# Side-chain edits in a minibinder against a 2'-5' RNA ligase

The starting design was a 66-residue minibinder that sat with its helices 1 and 3 against a loop-rich surface of the target, a 2'-5' RNA ligase from a bacterium of the candidate phyla. All structures and binding effects described here were computed, not measured in a laboratory.

Target sequence: MPLLETINMSVDGLDFGKYENLISELKVIAGNQYYYPFEKLHMTLLPYIKLEYSDKIISAEIENILLKYKISFEVICADFRNYSTLQILAKPSFNLAQLRQELRDFINPKKEDWTLYTNNFEEIGHINVMRYKEIPSIELLRKGFEKVDKNFGVIIPQKVEIIKLSSRTLAPGKFTVEKTIKLNT

Starting binder sequence: LKITDKVRQRIVELIVALKNQPLSKEEIKEKINELEEIIEKMKDDYQIDGARPELKEIIEDLKEQQ

Backbone model:
Amino acid sequence: MPLLETINMSVDGLDFGKYENLISELKVIAGNQYYYPFEKLHMTLLPYIKLEYSDKIISAEIENILLKYKISFEVICADFRNYSTLQILAKPSFNLAQLRQELRDFINPKKEDWTLYTNNFEEIGHINVMRYKEIPSIELLRKGFEKVDKNFGVIIPQKVEIIKLSSRTLAPGKFTVEKTIKLNT
Amino acid sequence: LKITDKVRQRIVELIVALKNQPLSKEEIKEKINELEEIIEKMKDDYQIDGARPELKEIIEDLKEQQ
């Protein structure tokens, strides 16, 4: 059974009321889907880490890297590039691509494994808000999101979590938090 | 090939069907083949550059579930 690890950031500061308004609108448009409860929202910092690298993920060293950055984000748009979820994108106030690269350099994956760390999201934070269970209308979702107030506030993550997943495609409830790194900002 | 809402709609339809519908082995094979053909056509579109590896991982997971 393949296991993967991800390194995720919390979304502290995201406006709860505006998030709940977004979800209410999405439910009208898309019906029976999995909608992320507010408390389960996260931003993926580094995805798809093969289990063979698990011994390289050392909390104290990850924390030392994270401390180099003043981490905050603002939501800017919805994204439909992911084909199994609807995401919102968050613009970082810092060099997120550099943070991600420092983490990859520390883990030091083999060259053939680099393609698992796609550049699509290298400079942008992404937050899954809905997972598709039934076929949605992408056009209606896009139009619906245009109507929603997108000032979700400033996100200042308070923790980073190292998470094991049993599959790349499993629902959010199919994971184990291995470690939590508290951010003092 | 550019990603339009129509092409994206079709990709989403294929993935949702593969994950959530009771499909015959033949139907699964046909849908995976269609998805792979779309992904191959996407590889030359700069506007969608970088999405291809993520879609490959999704397809591998779907194949393992069957």

Binder residues R8, I11, V12, I15 and L55 gathered around target Y83. Helix 1 also ran along target residues 132–138, with Q9 and N20 hydrogen bonding to the backbone, and its D5 formed a salt bridge with target R142. On helix 3, E57 and D61 paired with target R168.

Each mutant was made from, and compared with, the working design, meaning the best one up to that point.

## V16L and P53E

Binder V16, on helix 1, packed against target E134 and I135, while P53, on helix 3, only grazed target T115. When V16L and P53E were introduced, the predicted complex was tighter, and this mutant became the working design. L16 additionally reached target Y132, and E53 lay against target L116 and Y117. Both longer side chains covered more surface, and removing proline may have steadied helix 3, but their contributions could not be separated.

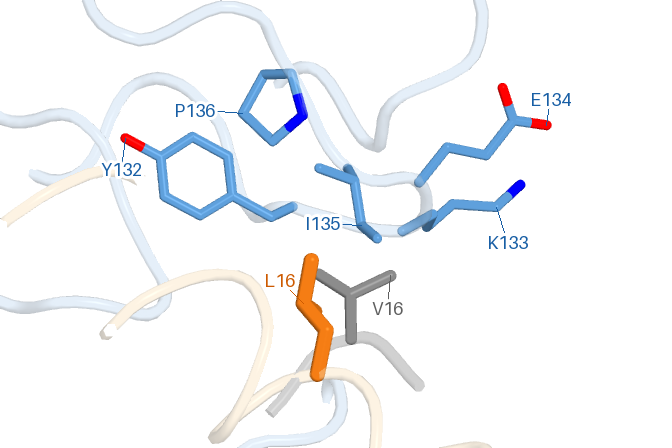
V16L beside target Y132, E134 and I135, with the old side chain gray, the new one orange and target residues blue. Each close-up shows one of several predicted models, with close polar atoms joined by dashes; the text goes by what most predictions agree on, which may be fewer bonds.

## R8W and N20Q

Binder R8 hydrogen bonded to the backbone of target F80 and packed against F80, Y83 and I138; N20 now only brushed target K133. R8W with N20Q had a neutral influence on predicted binding, and the pair was set aside. W8 retained Y83 and I138 but lost F80, while Q20 hydrogen bonded to the K133 backbone. The loss and the gain may have offset each other.

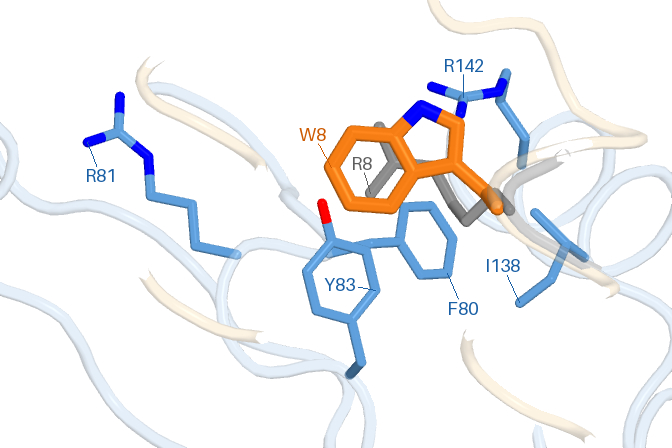
R8W among target F80, R81, Y83, I138 and R142.

## K56H

Binder K56, on helix 3, rested against target L116. Scoring K56H suggested better binding, and the edit joined the working design. H56 contacted both L116 and Y117. A compact, flat ring probably suited this leucine and tyrosine patch better than a flexible, charged lysine did.

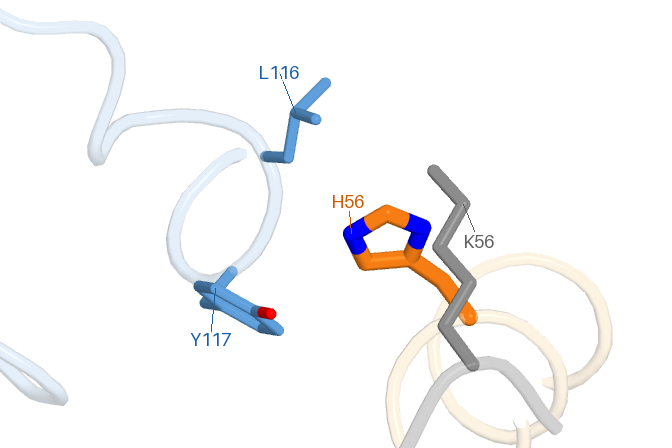
K56H next to target L116 and Y117.

## V12I

Binder V12, on helix 1, lay against target Y83 and Y132. V12I seemed to leave predicted affinity intact and was not retained. I12 also reached target P136 and I138, so the site apparently had room for another methyl group, although the extra packing brought no evident benefit.

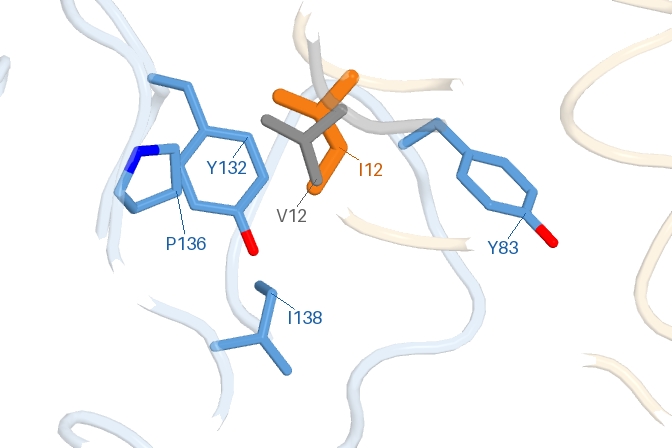
V12I among target Y83, Y132, P136 and I138.

## I11W and N20M

Binder I11 packed against target Y83, and N20 skimmed target Y132 and K133. With I11W and N20M, the complex was predicted to be far weaker, and both were discarded. No reliable binding arrangement emerged. Tryptophan may have been too bulky for the cluster around Y83, but an effect of M20 could not be excluded.

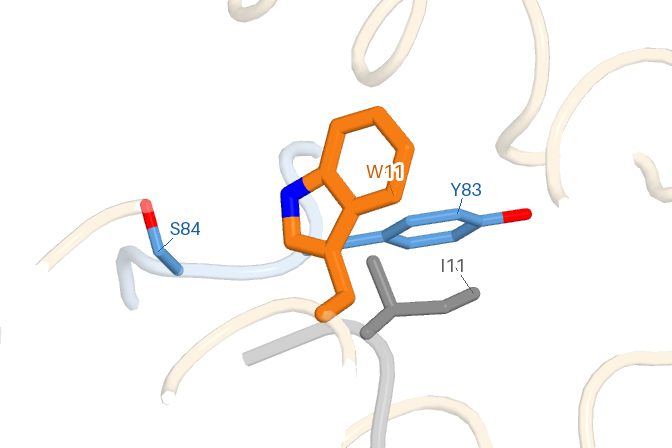
I11W near target Y83 and S84.

## K19Q and E53S

In the working design, binder K19 on helix 1 hydrogen bonded to target S84, and E53 had only glancing contact with target N119 and N120. K19Q with E53S strongly disfavored modelled binding and was dropped. Q19 merely brushed target T169, and S53 scarcely reached target T118. Losing the S84 bond was a plausible cost, which a new salt bridge between binder E57 and target R168 did not make up for.

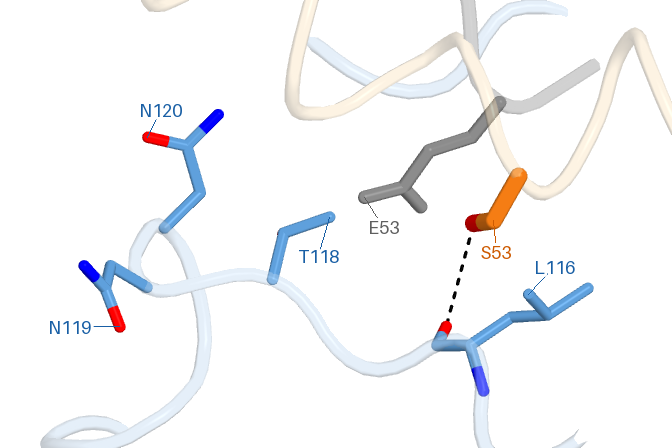
E53S beside target L116, T118, N119 and N120.

## A51L

Binder A51, on helix 3, sat against target Y83. Scoring A51L suggested much poorer binding, so alanine stayed. L51 still touched Y83, and the contacts alone did not explain the decline. A likely reason is that the larger side chain crowded a spot where the helix came close to the tyrosine.

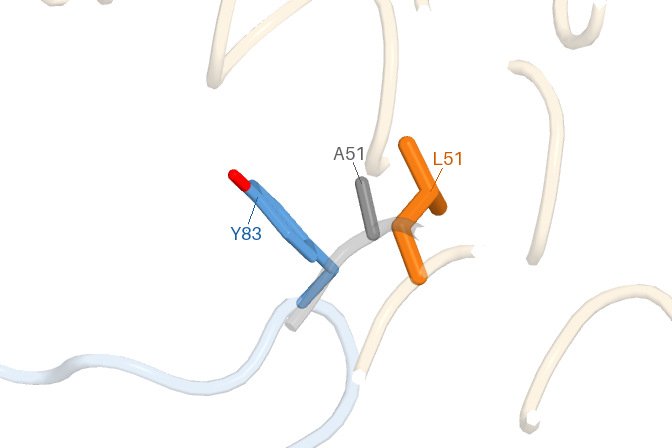
A51L against target Y83.

## L16V and E53F

Binder L16 packed against target Y132 and I135, while E53 lay at the fringe of target N119 and N120. L16V with E53F seemed to diminish predicted affinity, and the mutant was not kept. V16 contacted target E134 and I135, and F53 packed against target L116 and Y117, with a backbone hydrogen bond to the latter. Binder R8 moved its hydrogen bond from the backbone of target F80 to that of R81 and left I138. The added aromatic packing may have come at the expense of the fit elsewhere.

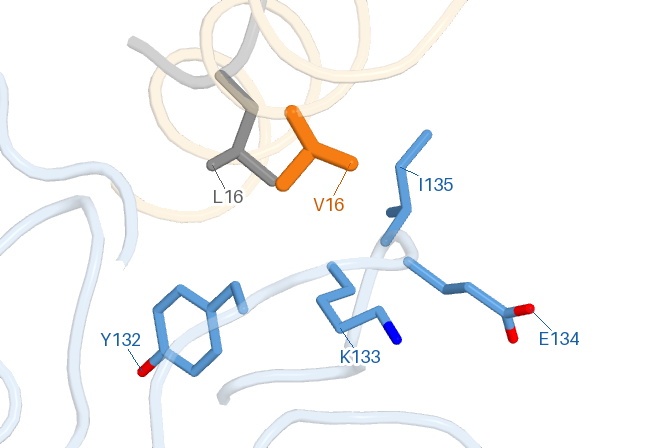
L16V beside target Y132, K133, E134 and I135.

## I11L and K19W

Binder I11 contacted target Y83, and K19 supplied the hydrogen bond to target S84. When I11L and K19W were introduced, the computed complex was far weaker, and neither was carried forward. The binder had no dependable placement. Replacing lysine with a rigid indole probably sacrificed the S84 bond, and leucine's different branching may also have disturbed the packing at Y83.

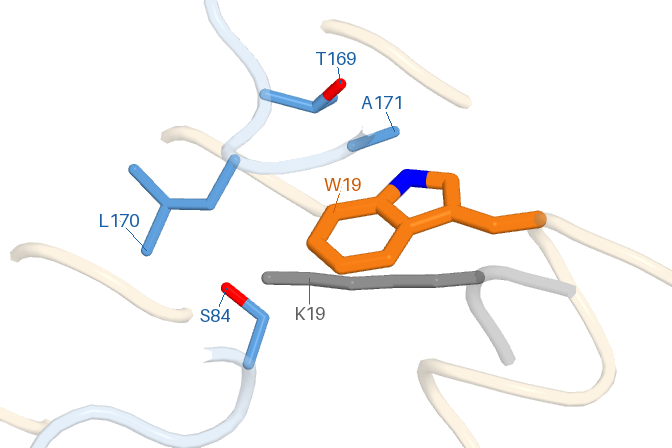
K19W near target S84, T169, L170 and A171.

## D5K and D61A

Binder D5 formed a salt bridge with target R142 while lying near the like-charged E139; D61 only grazed target R168. D5K with D61A heavily disfavored predicted binding and was discarded. No credible complex was obtained. Lysine could in principle have paired with E139, but it would have replaced attraction to R142 with repulsion. The loss of charge at position 61 may have contributed as well.

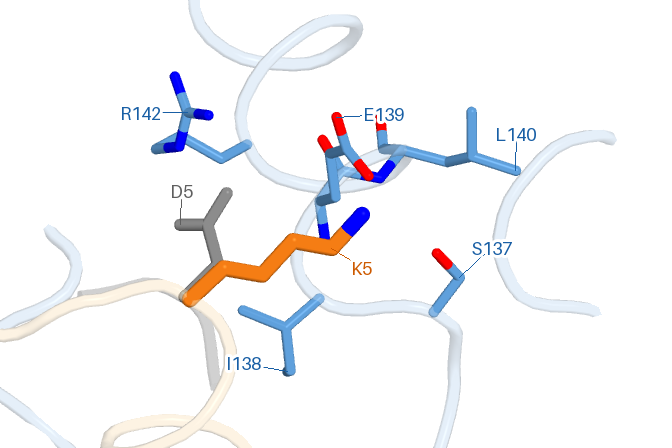
D5K near target I138, E139 and R142, with the mutant laid onto the earlier design's pose.

## I15L and D61A

Binder I15, on helix 1, packed against target Y83, and D61 lay at the edge of target R168. Scoring I15L with D61A suggested much poorer binding, and the working design stood. Again the binder could not be placed reliably. Packing at Y83 may have depended on isoleucine's shape. Alternatively, since both mutants carrying D61A fared badly, the aspartate may have mattered more than its light contact implied.

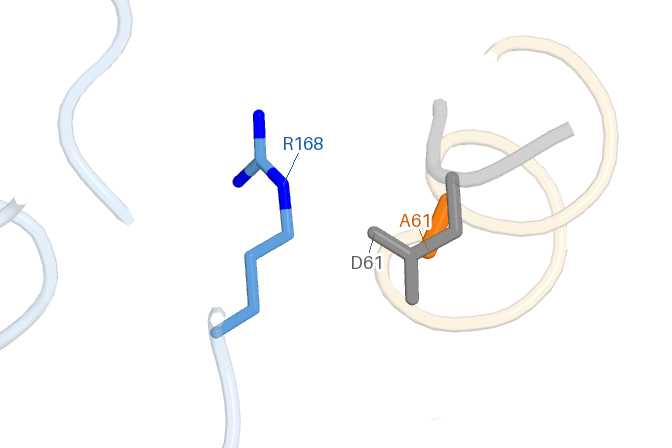
D61A near target R168.

## A51Q and E53D

Binder A51 touched target Y83, and E53 brushed target N119 and N120. A51Q with E53D seemed to diminish predicted affinity sharply, and the pair was dropped. No trustworthy pose was available to inspect. The result agreed with A51L in suggesting little room beside Y83, although aspartate, shorter than glutamate and less suited to a helix, could have shared the responsibility.

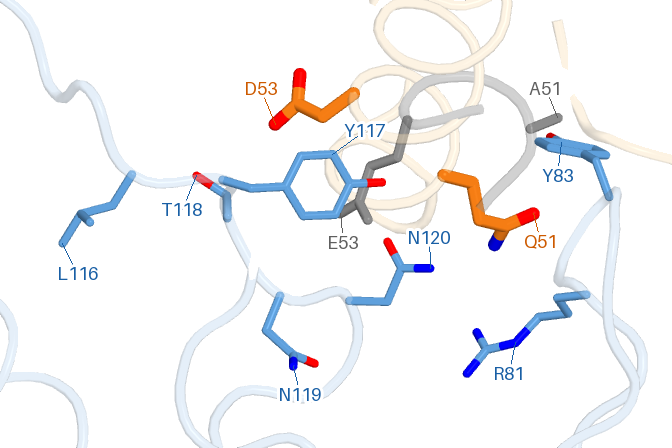
A51Q and E53D with target R81, Y83 and the L116–N120 stretch.

## G50D and H56K

Binder G50, on helix 3, lightly touched target R81, N82, Y83 and N120, while H56 packed against target L116 and Y117. With G50D and H56K, the modelled complex was far weaker, and both were rejected. D50 pressed against N120, and K56 found no stable partner. The binder also lost the hydrogen bonds from K19 to target S84 and from the Q47 backbone to target Y83. Undoing K56H probably cost something, and a side chain at position 50 may have hindered the close approach of the helix.

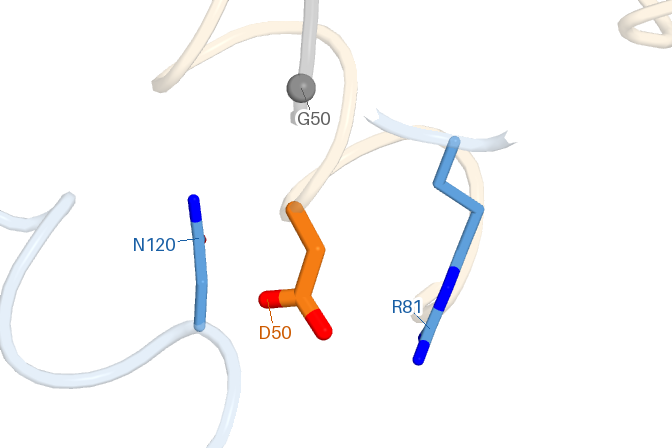
G50D near target R81 and N120, with the old binder laid onto the new pose.

## L16V and N20F

Binder L16 lay against target Y132 and I135, and N20 made only faint contact with target Y132 and K133. L16V with N20F strongly favored predicted binding, and this mutant became the working design. V16 returned to target E134 and I135, F20 packed against K133, and binder V12 regained target P136. The phenyl ring plausibly covered the nonpolar part of the lysine. L16V had also appeared in a poorer mutant, which pointed toward F20 or the combination, but neither edit was tested alone.

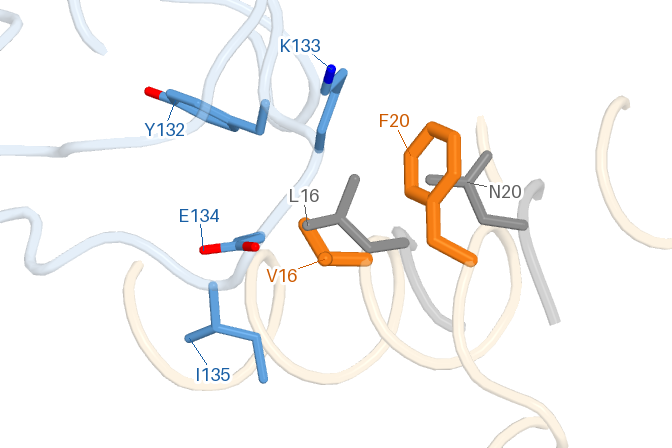
L16V and N20F along target Y132, K133, E134 and I135.

## E57L

Binder E57, on helix 3, now packed against target Y117 and hydrogen bonded to it. Scoring E57L suggested essentially unchanged binding, so glutamate was retained. L57 instead contacted target Y48 and R168. Nonpolar packing apparently compensated for the lost polar interaction.

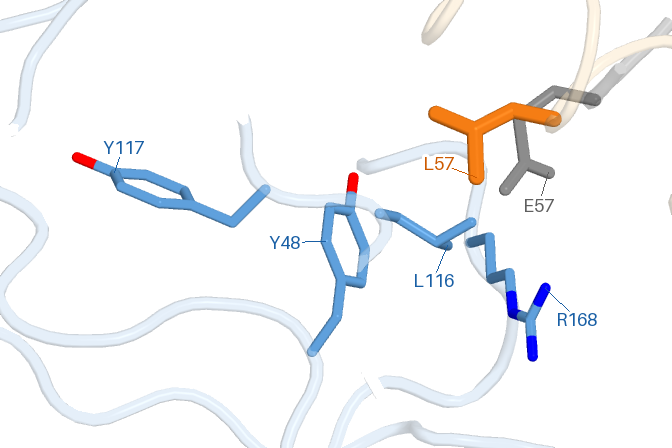
E57L among target Y48, L116, Y117 and R168.

## Q47F and E53W

Binder Q47, on helix 3, packed against target R81 and hydrogen bonded through its backbone to target Y83. E53 now lay against target Y117 and hydrogen bonded to both the backbone and side chain of target T118. Q47F with E53W seemed to diminish predicted affinity greatly and was not adopted. No convincing complex formed in the model. Tryptophan was unlikely to reproduce glutamate's hydrogen bonds, and either aromatic ring may have crowded the target loops.

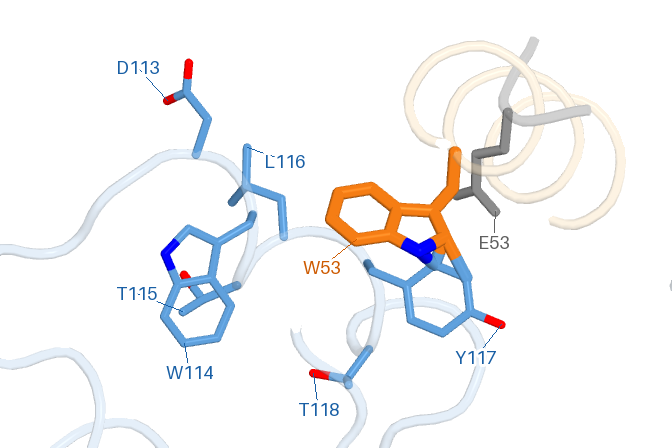
E53W beside target T115, L116, Y117 and T118.

## I3L and K19E

Binder I3, in the loop before helix 1, grazed target Y83, and K19 hydrogen bonded to target S84. When I3L and K19E were introduced, the predicted complex was far weaker, and the working design was kept. L3 remained peripheral, while E19 bonded to target T169 instead of S84. The binder shifted, gaining a salt bridge from D61 to target R168 but losing the contacts of Q47 with target R81 and Y83 and the bond from E53 to the target T118 backbone. The charge reversal was the likelier cause, though it was not isolated.

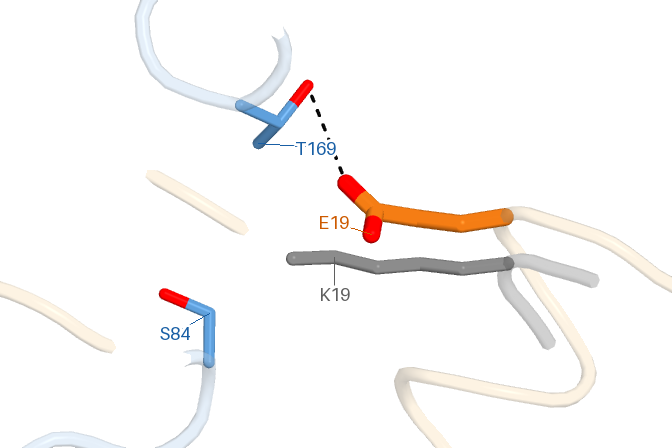
K19E near target S84 and T169.

## Final design

The best design overall came from the L16V and N20F mutant. It differed from the start by N20F, P53E and K56H, position 16 having reverted to valine. Its predicted binding was far better than that of the starting design, and its interface was modelled with confidence.

Final binder sequence: LKITDKVRQRIVELIVALKFQPLSKEEIKEKINELEEIIEKMKDDYQIDGAREELHEIIEDLKEQQ

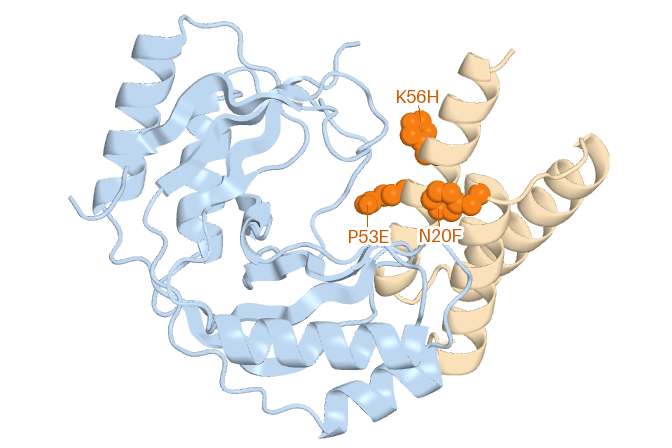
The final complex, with the target pale blue, the binder pale orange and the side chains that differ from the start as orange spheres.

## What the target wants from a binder

The predictions favored a close nonpolar fit around target Y83, supplied by binder I11, V12, I15 and A51. Position 12 accepted isoleucine, whereas position 51 appeared to need a small side chain. Along target residues 132–138, the favored arrangement combined backbone hydrogen bonds from binder Q9, valine at position 16 and phenylalanine at position 20 against target K133.

At the target's 116–118 loop, the predictions favored histidine over lysine at binder position 56, the only gain traced to a single edit. They also favored designs with glutamate at position 53, which ultimately hydrogen bonded to target T118. The remaining polar anchors included binder D5 with target R142, K19 and E54 with target S84, and Y46 and Q47 with target R81. Position 57 tolerated either glutamate or leucine.

The clearest change to avoid was added bulk at position 51. Mutants that replaced binder I11, I15, K19, E53 or D61, reversed the charge of D5, or altered Q47 or G50 were also predicted to bind less well, although all of that evidence came from paired edits.